# Nanobody mutants against an AcrR family regulator

A glutamate flanked by nonpolar side chains marks this largely helical site on a DNA-binding transcriptional regulator of the AcrR family, from Thermomonosporaceae. The binder is a nanobody (VHH), numbered sequentially along its chain. All structures and binding outcomes here are computed, not measured.

Target sequence: MRTSRARQVGGAGEANGEGGGAAGGGRQWARADATRQALLSAALRVFADRGYSAAGIAEIVERSGISVGSLYHHYGGKAGLYVALWEDLSAEQEASAAQAVSAARKEGESDPIALFTAGARAYLRVCWERREAARLFLDGEGPAGSSLMRRSRAQHWIAQNTKLLRGPSSGEPAGRAEQVLSLVLTTVIGEAGREIATAENEDEAAEIIDEVCRILIRLAR

Starting binder: EVQLVESGGGVVQPGGSLRLSCAASGFTVGDATLYWYRQAAGIERELIASILPLGITHYVDSVKGRFTISRDNSENTMYLQMNSLRAEDTGLYYCTAIRPGRVSNRGRVALYWGQGTLVTVSS

Predicted complex (target, then binder):
């Protein structure tokens, strides 16, 4: 039905294959969210099994139990699914790091290096916990232009880490030395995350996390 | 209700310019990660440009230096200024917005698409 009640957009409109849409009253987020999660879960498995290029929409549809129309409505195809998986992982990494910094502050921590390290440790734990998703992004396989996702996120982290390492009383722009330090630390964390995603077990991942955090502290002092 | 509406496509000669607009409603463009995609006939959509909430922009090599992504928070609109257009830039252009879920909700992002606007670069 070309004129279905479903919106092209999810989220606040949670249209959805069943035609939920933007009607007042009830929230359609729960149904639209379940549909999105089913699609993302199926896409993750198919991308992991086949690689991005060989992954087919038909297999994703079959595994998810969600219609082709709904897949295109929510994600616009394989490329959108791949980007959504990336953003989903990135959002969890960012939220976990922010929560760890916030918790350390609430316990009285004020040393910028200790706060930075708490965030880095939380980021790295997500790399292990979400390792199946993280592995999708290690080899650069993805839609045309997907490298810009990784570059954008890296610059975001460098900016955030620069602010965190300067401390709460900083009112001036970061100098070159501070920006270069943040670049180096962010790069180390990113490469460690790649290793952690391919660790053989949790003990190995934890060992890598501990060693990286010790190195970060020495480099940041 | 979140909506994205692209406009500004058209027919242009090689070397020409176009400015695409992506008008948003239902969210603030400054709070979202925004992408431009393009899709040539028979080809999968490709990412070409991004702008993050902090204003950080990135471009694929094939458009870098020729295309500029920007946004105007007062008009709640994202733009793609396309200069020095080439035949290979012909395609349907989509804007997307990605909003992270609530901090307590692991793994929730919402992806929104516009309908697309057609750009044709031909002699």
């Amino acid at each position: 039905m070309r004129t279905s009640r479903a919106r092209q957009v999810g989220g606040a409109g949670e249209a959805n294959g069943e035609g939920g849409g933007a009607a007042g009253g009830g929230r359609q987020w729960a149904r639209a969210d379940a549909t999105r999660q089913a699609l993302l879960s199926a896409a993750l498995r198919v991308f992991a099994d086949r690689g991005y290029s060989a992954a087919g929409i038909a297999e994703i549809v079959e595994r998810s139990g969600i219609s082709v129309g709904s897949l295109y409505h929510h994600y616009g195809g394989k490329a959108g699914l791949y980007v959504a998986l990336w953003e989903d992982l990135s959002a969890e990494q960012e939220a976990s790091a922010a929560q760890a910094v916030s918790a350390a502050r609430k316990e009285g921590e004020s040393d910028p290096i200790a706060l930075f390290t708490a965030g880095a440790r939380a980021y790295l734990r997500v790399c292990w916990e979400r390792r199946e998703a993280a592995r999708l992004f290690l080899d650069g396989e993805g839609p045309a232009g997907s490298s810009l996702m990784r570059r954008s996120r890296a610059q975001h982290w460098i900016a955030q880490n620069t602010k965190l390492l300067r401390g709460p009383s900083s009112g001036e722009p970061a100098g070159r030395a501070e920006q270069v330090l943040s670049l180096v630390l962010t790069t180390v964390i990113g490469e460690a995350g790649r290793e952690i995603a391919t660790a053989e077990n949790e003990d190995e991942a934890a060992e890598i996390i501990d060693e990286v955090c010790r190195i970060l502290i020495r480099l940041a002092r | 209700e979140v909506q994205l509406v692209e406009s500004g496509g058209g027919v242009v000669q090689p070397g020409g310019s176009l400015r695409l607009s992506c008008a948003a409603s239902g969210f603030t463009v400054g709070d979202a990660t925004l992408y431009w995609y393009r899709q040539a006939a028979g080809i999968e959509r490709e990412l070409i440009a991004s702008i993050l909430p902090l204003g950080i922009t990135h471009y694929v090599d094939s458009v870098k230096g020729r295309f500029t992504i920007s946004r105007d928070n007062s008009e709640n609109t994202m733009y793609l200024q396309m200069n020095s257009l080439r035949a290979e830039d012909t395609g349907l252009y989509y804007c997307t917005a990605i909003r992270p879920g609530r901090v307590s909700n692991r793994g929730r992002v919402a992806l929104y698409w516009g309908q697309g606007t057609l750009v044709t670069v031909s002699s």

That glutamate is the target's E87. The starting binder, which serves as the first running best, reaches it with CDR1 and CDR3, while CDR2 lies along the helix carrying target L148 and S152.

## 1. S50V and L111K

Q: Is binding to the target preserved in the S50V/L111K mutant?

A: No, it is predicted to be greatly reduced. In the starting binder, S50 of CDR2 rests against target L148 and hydrogen-bonds to S152, while L111 of CDR3 meets target Y75. The mutant cannot be placed reliably. Valine removes a hydroxyl and lysine brings charge to a nonpolar contact, so either could be responsible.

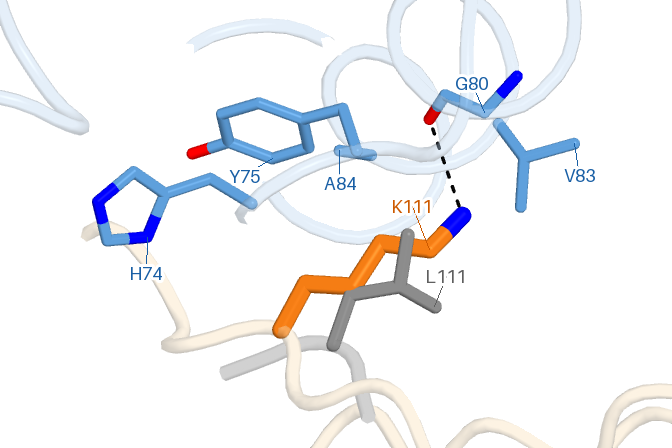
L111K near target Y75, V83 and A84, with the old side chain gray, the new one orange and target residues blue. In every panel, a dashed line is a polar contact in that particular model; the text follows the consensus of the predictions, so the two can differ.

## 2. V109A and Y112L

Q: What happens to binding when the binder carries V109A and Y112L?

A: Predicted binding deteriorates sharply. In CDR3, V109 lies against target E87 and D88, and Y112 covers target V9 to G11 and hydrogen-bonds to the backbone of G10 and A12. No dependable complex emerges for the mutant. Both side chains shrink and may give up useful contact, but their effects cannot be separated.

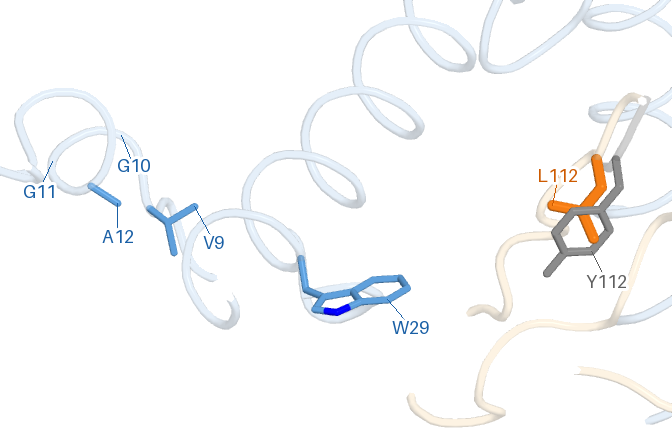
Y112L beside target V9, G10, G11 and A12.

## 3. T33N

Q: Is this binder improved by T33N?

A: It appears not; modelled binding worsens. T33 in CDR1 only grazes target E87, whereas asparagine hydrogen-bonds to it. However, the binder shifts, and its V2 and Y112 lose contact with target V9. The new bond may not repay the cost of that rearrangement.

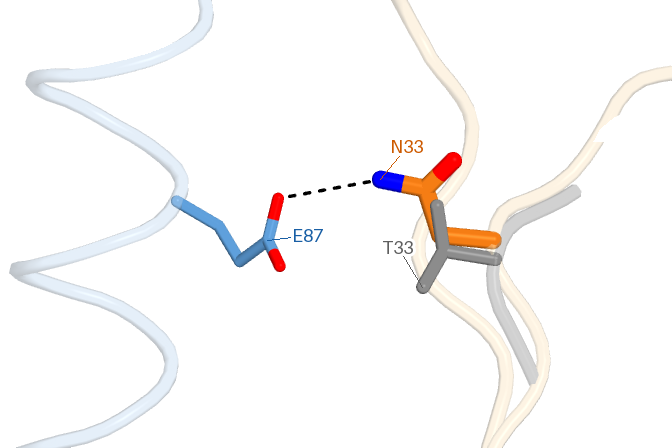
T33N beside target E87.

## 4. Y35K

Q: Is Y35K expected to increase affinity for the target?

A: No; a large decrease is expected. Y35 in CDR1 sits against target V83 and L148 and hydrogen-bonds to E87. Lysine could in principle pair with the glutamate, but the mutant has no convincing placement. A flexible, charged chain probably substitutes poorly for a ring among these nonpolar neighbours.

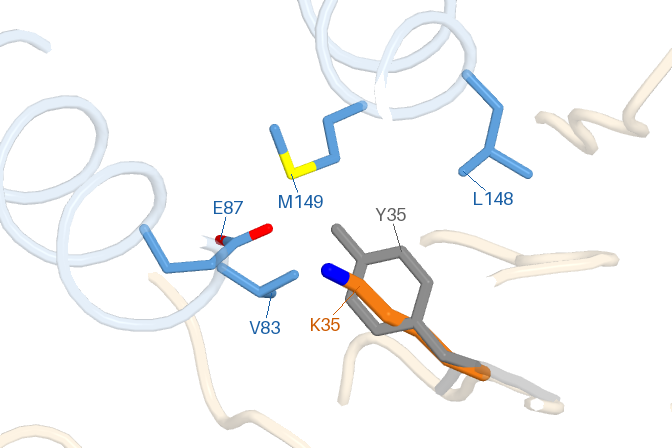
Y35K laid onto the earlier design's pose, with target V83, E87, L148 and M149.

## 5. S50F

Q: Is binding preserved in the S50F mutant?

A: No, predicted binding falls steeply. Phenylalanine cannot make the hydrogen bond from binder S50 to target S152, and it needs much more room beside L148. Crowding is a plausible cause, although the mutant's arrangement is too uncertain to confirm it.

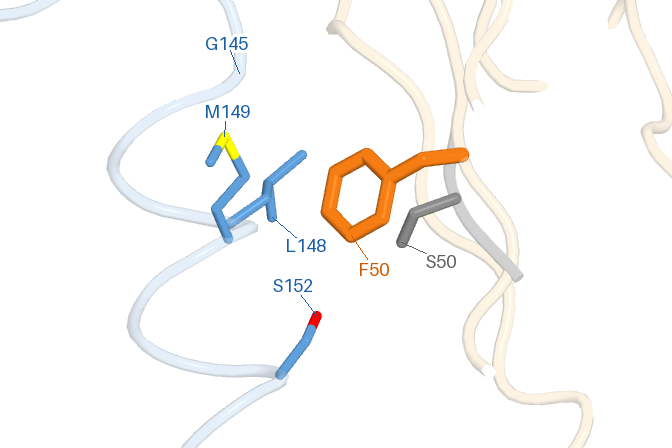
S50F among target G145, L148, M149 and S152.

## 6. S50Y and I56S

Q: What happens to binding with S50Y and I56S?

A: It is predicted to deteriorate severely. These CDR2 mutations put a large ring where serine meets target L148 and S152, and shorten the side chain touching target Q155. No reliable complex results. Tyrosine may be too bulky despite its hydroxyl, though I56S could also contribute.

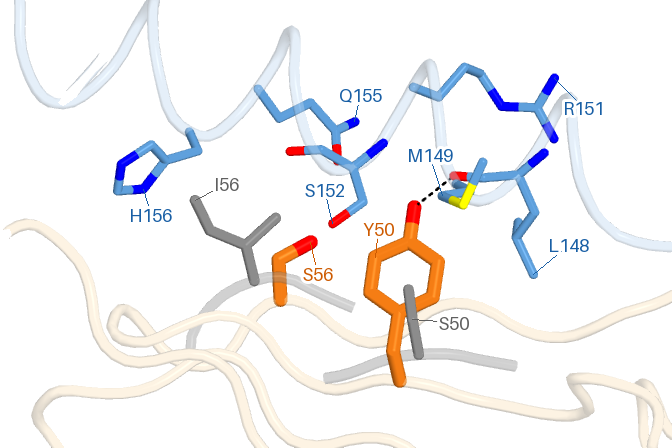
S50Y and I56S near target L148, S152 and Q155.

## 7. Y35F

Q: Is this binder improved by Y35F?

A: It appears not; computed binding is far worse. The ring that meets target V83 and L148 is retained, but the hydroxyl that bonds to E87 is gone, and the binder's position becomes uncertain. This suggests that the starting design depends on a polar group on that ring.

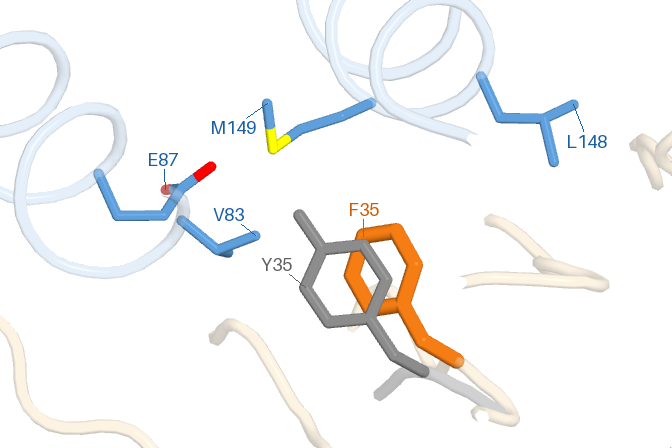
Y35F with target V83, E87, L148 and M149.

## 8. L111H and Y112R

Q: Are L111H and Y112R expected to increase affinity?

A: No; a large drop is expected. The original CDR3 residues contact target Y75 and the stretch from V9 to A12. Their more polar replacements may suit these surfaces poorly, but no trustworthy structure shows how, and neither mutation is tested alone. The starting binder remains the running best.

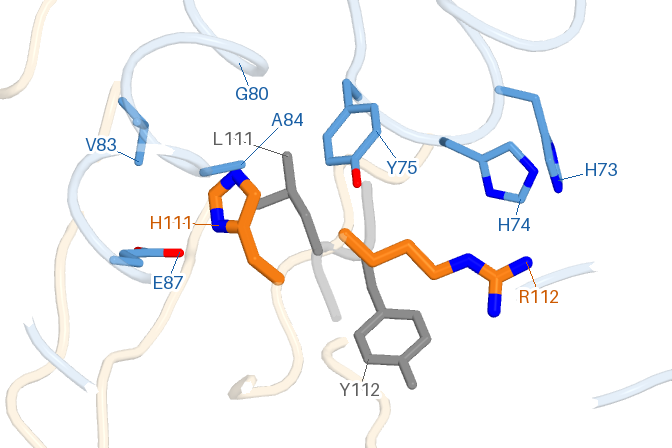
L111H and Y112R near target H74, Y75, V83 and E87.

## 9. H58G

Q: Is binding preserved in the H58G mutant?

A: Preserved and greatly improved, according to the prediction. H58 in CDR2 contacts target L148, R151, S152 and Q155, hydrogen-bonding to the last two and to the R151 backbone. Glycine merely brushes L148 and S152.

The binder shifts, however. Its T33 now rests against target E87, L52 against R153 and L54 against H156, while V2 and Y112 leave target V9. Despite its bonds, histidine may have been holding the binder out of a better overall fit. H58G is carried forward in the new running best.

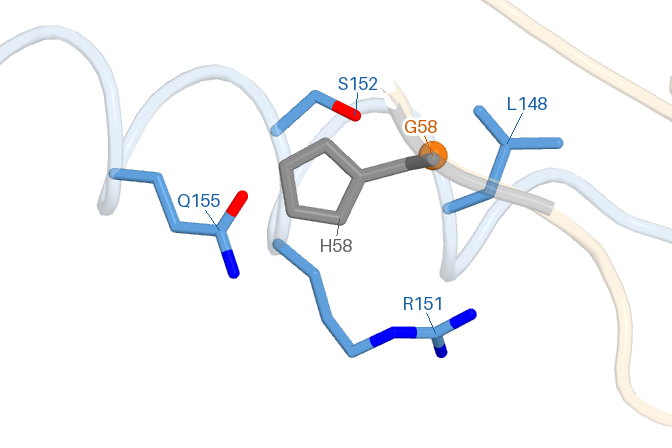
H58G facing target L148, R151, S152 and Q155.

## 10. L54S and Y59Q

Q: What happens to binding when L54S and Y59Q are added?

A: Predicted binding stays about level. In CDR2, L54 contacts target H156 and Q160, whereas serine scarcely reaches H156; binder L52 also loses target R153. These contacts seem dispensable here. Binder position 59 keeps its hydrogen bond to target R151, presumably because it uses the backbone. Neither mutation is kept.

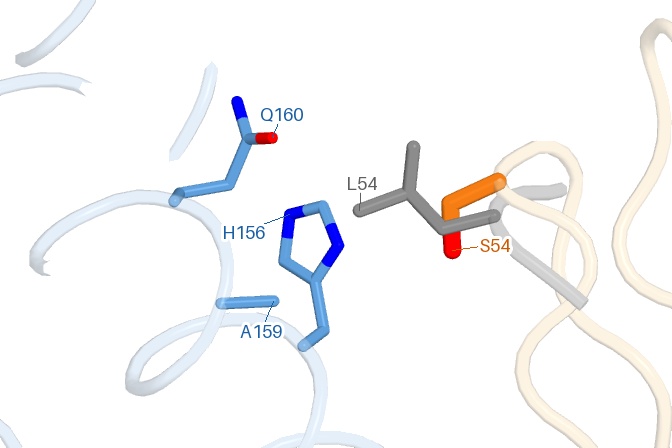
L54S near target H156, A159 and Q160.

## 11. R102S and G107R

Q: Is the running best improved by R102S and G107R?

A: It appears not; modelled binding hardly changes. R102 in CDR3 lies against target W29 and forms a salt bridge with D33, both of which serine gives up. Meanwhile, binder position 107 goes from skimming target D88 to contacting W29 and D33. One arginine may be compensating for the other. The pair is set aside.

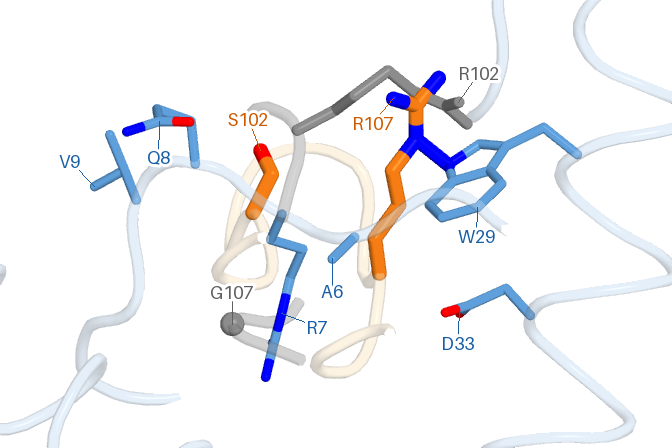
G107R and R102S, with the old binder laid onto the new pose, near target W29 and D33.

## 12. P100S

Q: Is P100S expected to increase affinity?

A: No; essentially no change is expected. P100 in CDR3 has no lasting target contact, and serine only grazes target A91. The binder shifts so that its V2 and Y112 meet target A6, with V2 adding a backbone hydrogen bond. Contacts with this probably flexible end of the target may be worth little. The running best keeps proline.

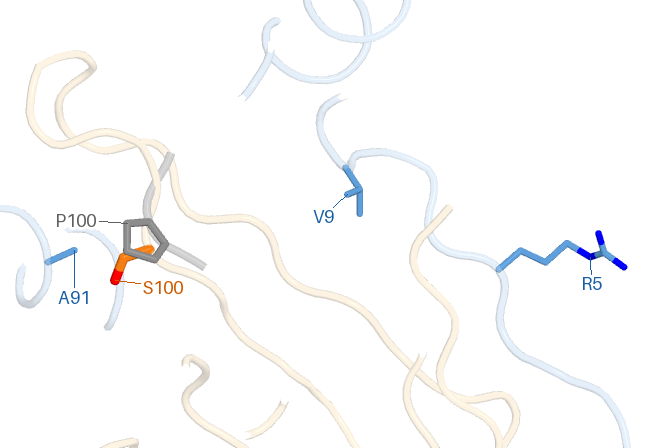
P100S with target R5, V9 and A91.

## 13. G107V and L111M

Q: Is binding preserved in the G107V/L111M mutant?

A: Yes, and it is predicted to improve. In CDR3, G107 hardly reaches target D88, whereas valine settles against A91 and A95. Methionine keeps leucine's contact with target Y75 and extends to G80, V83 and A84. The added nonpolar contact plausibly outweighs a lost backbone hydrogen bond from binder V109 to target D88. Neither mutation can be credited alone, and both join H58G in the running best.

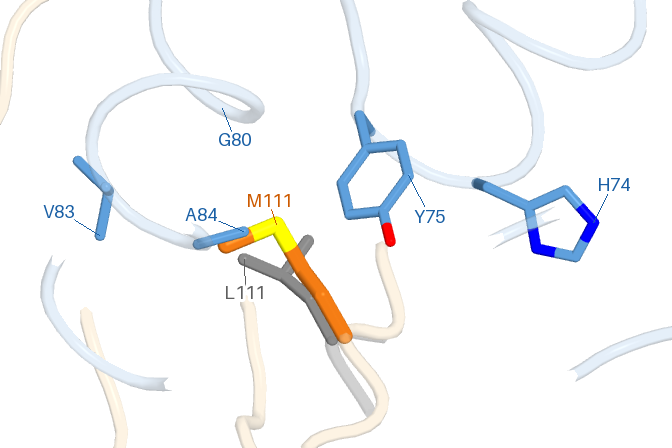
L111M among target Y75, G80, V83 and A84.

## 14. Y35H and P100T

Q: What happens to binding when the binder carries Y35H and P100T?

A: Computed binding stays roughly level. Binder Y35 contacts target V83 and M149 and hydrogen-bonds to E87, while histidine only brushes V83 and E87. T100 just reaches target A91, where proline makes no steady contact. Elsewhere, binder L47 trades target V83 and G145 for L148, I56 gains target S152, and V107 loses target A95.

The contacts do not readily explain this tolerance. A polar ring may suffice, or the improved binder may depend less on position 35. Neither mutation is kept.

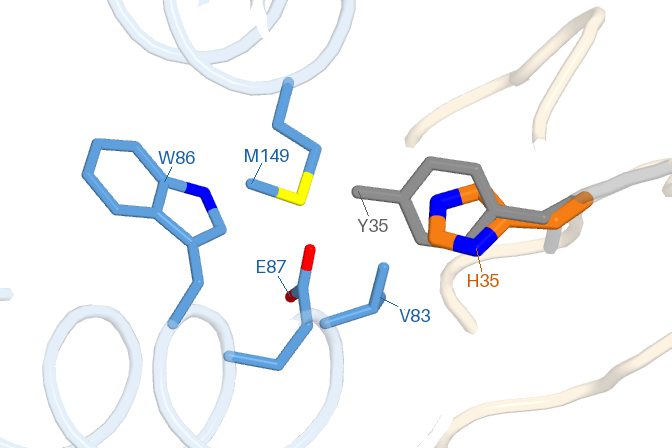
Y35H beside target V83, W86, E87 and M149.

## 15. R102F and S104D

Q: Is this binder improved by R102F and S104D?

A: It appears not; predicted binding is about the same. In the current running best, neither CDR3 residue holds a steady target contact. Phenylalanine makes only glancing contact with target T3 and aspartate stays unengaged, which probably explains the indifference. The running best stands.

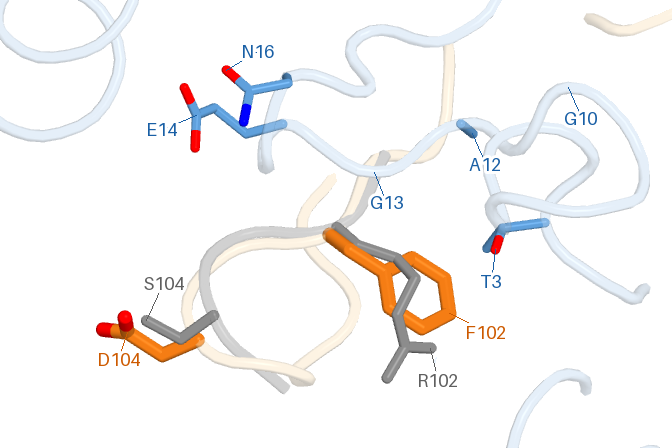
R102F and S104D with target T3, G10, A12 and E14.

## What the predictions favor

The overall best carries H58G, G107V and L111M, and its predicted binding is far better than that of the starting binder.

Final binder: EVQLVESGGGVVQPGGSLRLSCAASGFTVGDATLYWYRQAAGIERELIASILPLGITGYVDSVKGRFTISRDNSENTMYLQMNSLRAEDTGLYYCTAIRPGRVSNRVRVAMYWGQGTLVTVSS

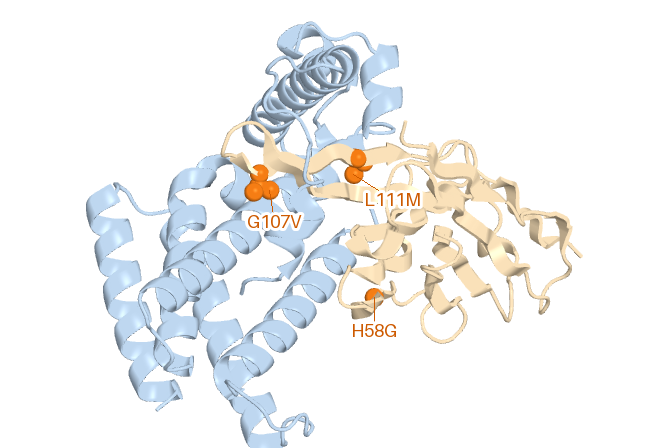
The final complex, with the target pale blue, the binder pale orange and side chains that differ from the start as orange spheres.

The modelled interface centres on target V83 and E87, met by binder Y35, I98, V109 and M111. Binder S50, L52, L54 and I56 follow the helix from target L148 to Q160. Framework residues E44, L47 and W113 add hydrogen bonds, and R108 in CDR3 pairs with target D33, although no mutant tests these four.

In CDR2, the predictions favor glycine over histidine at 58 and a small hydrogen-bonding serine at 50. At binder position 35 they favor a ring with a polar group: tyrosine, with histidine tolerated in the improved binder alongside P100T. In CDR3 they favor nonpolar side chains, with V107 and M111 together covering the target's helical surface.

They disfavor bulky rings at binder position 50 and, at least in the starting design, lysine or phenylalanine at 35 and asparagine at 33. Polar residues at 111 and smaller ones at 109 and 112 also look risky, though that evidence comes only from paired mutations. Throughout, the fit of the whole binder appears to matter more than any one residue's set of hydrogen bonds.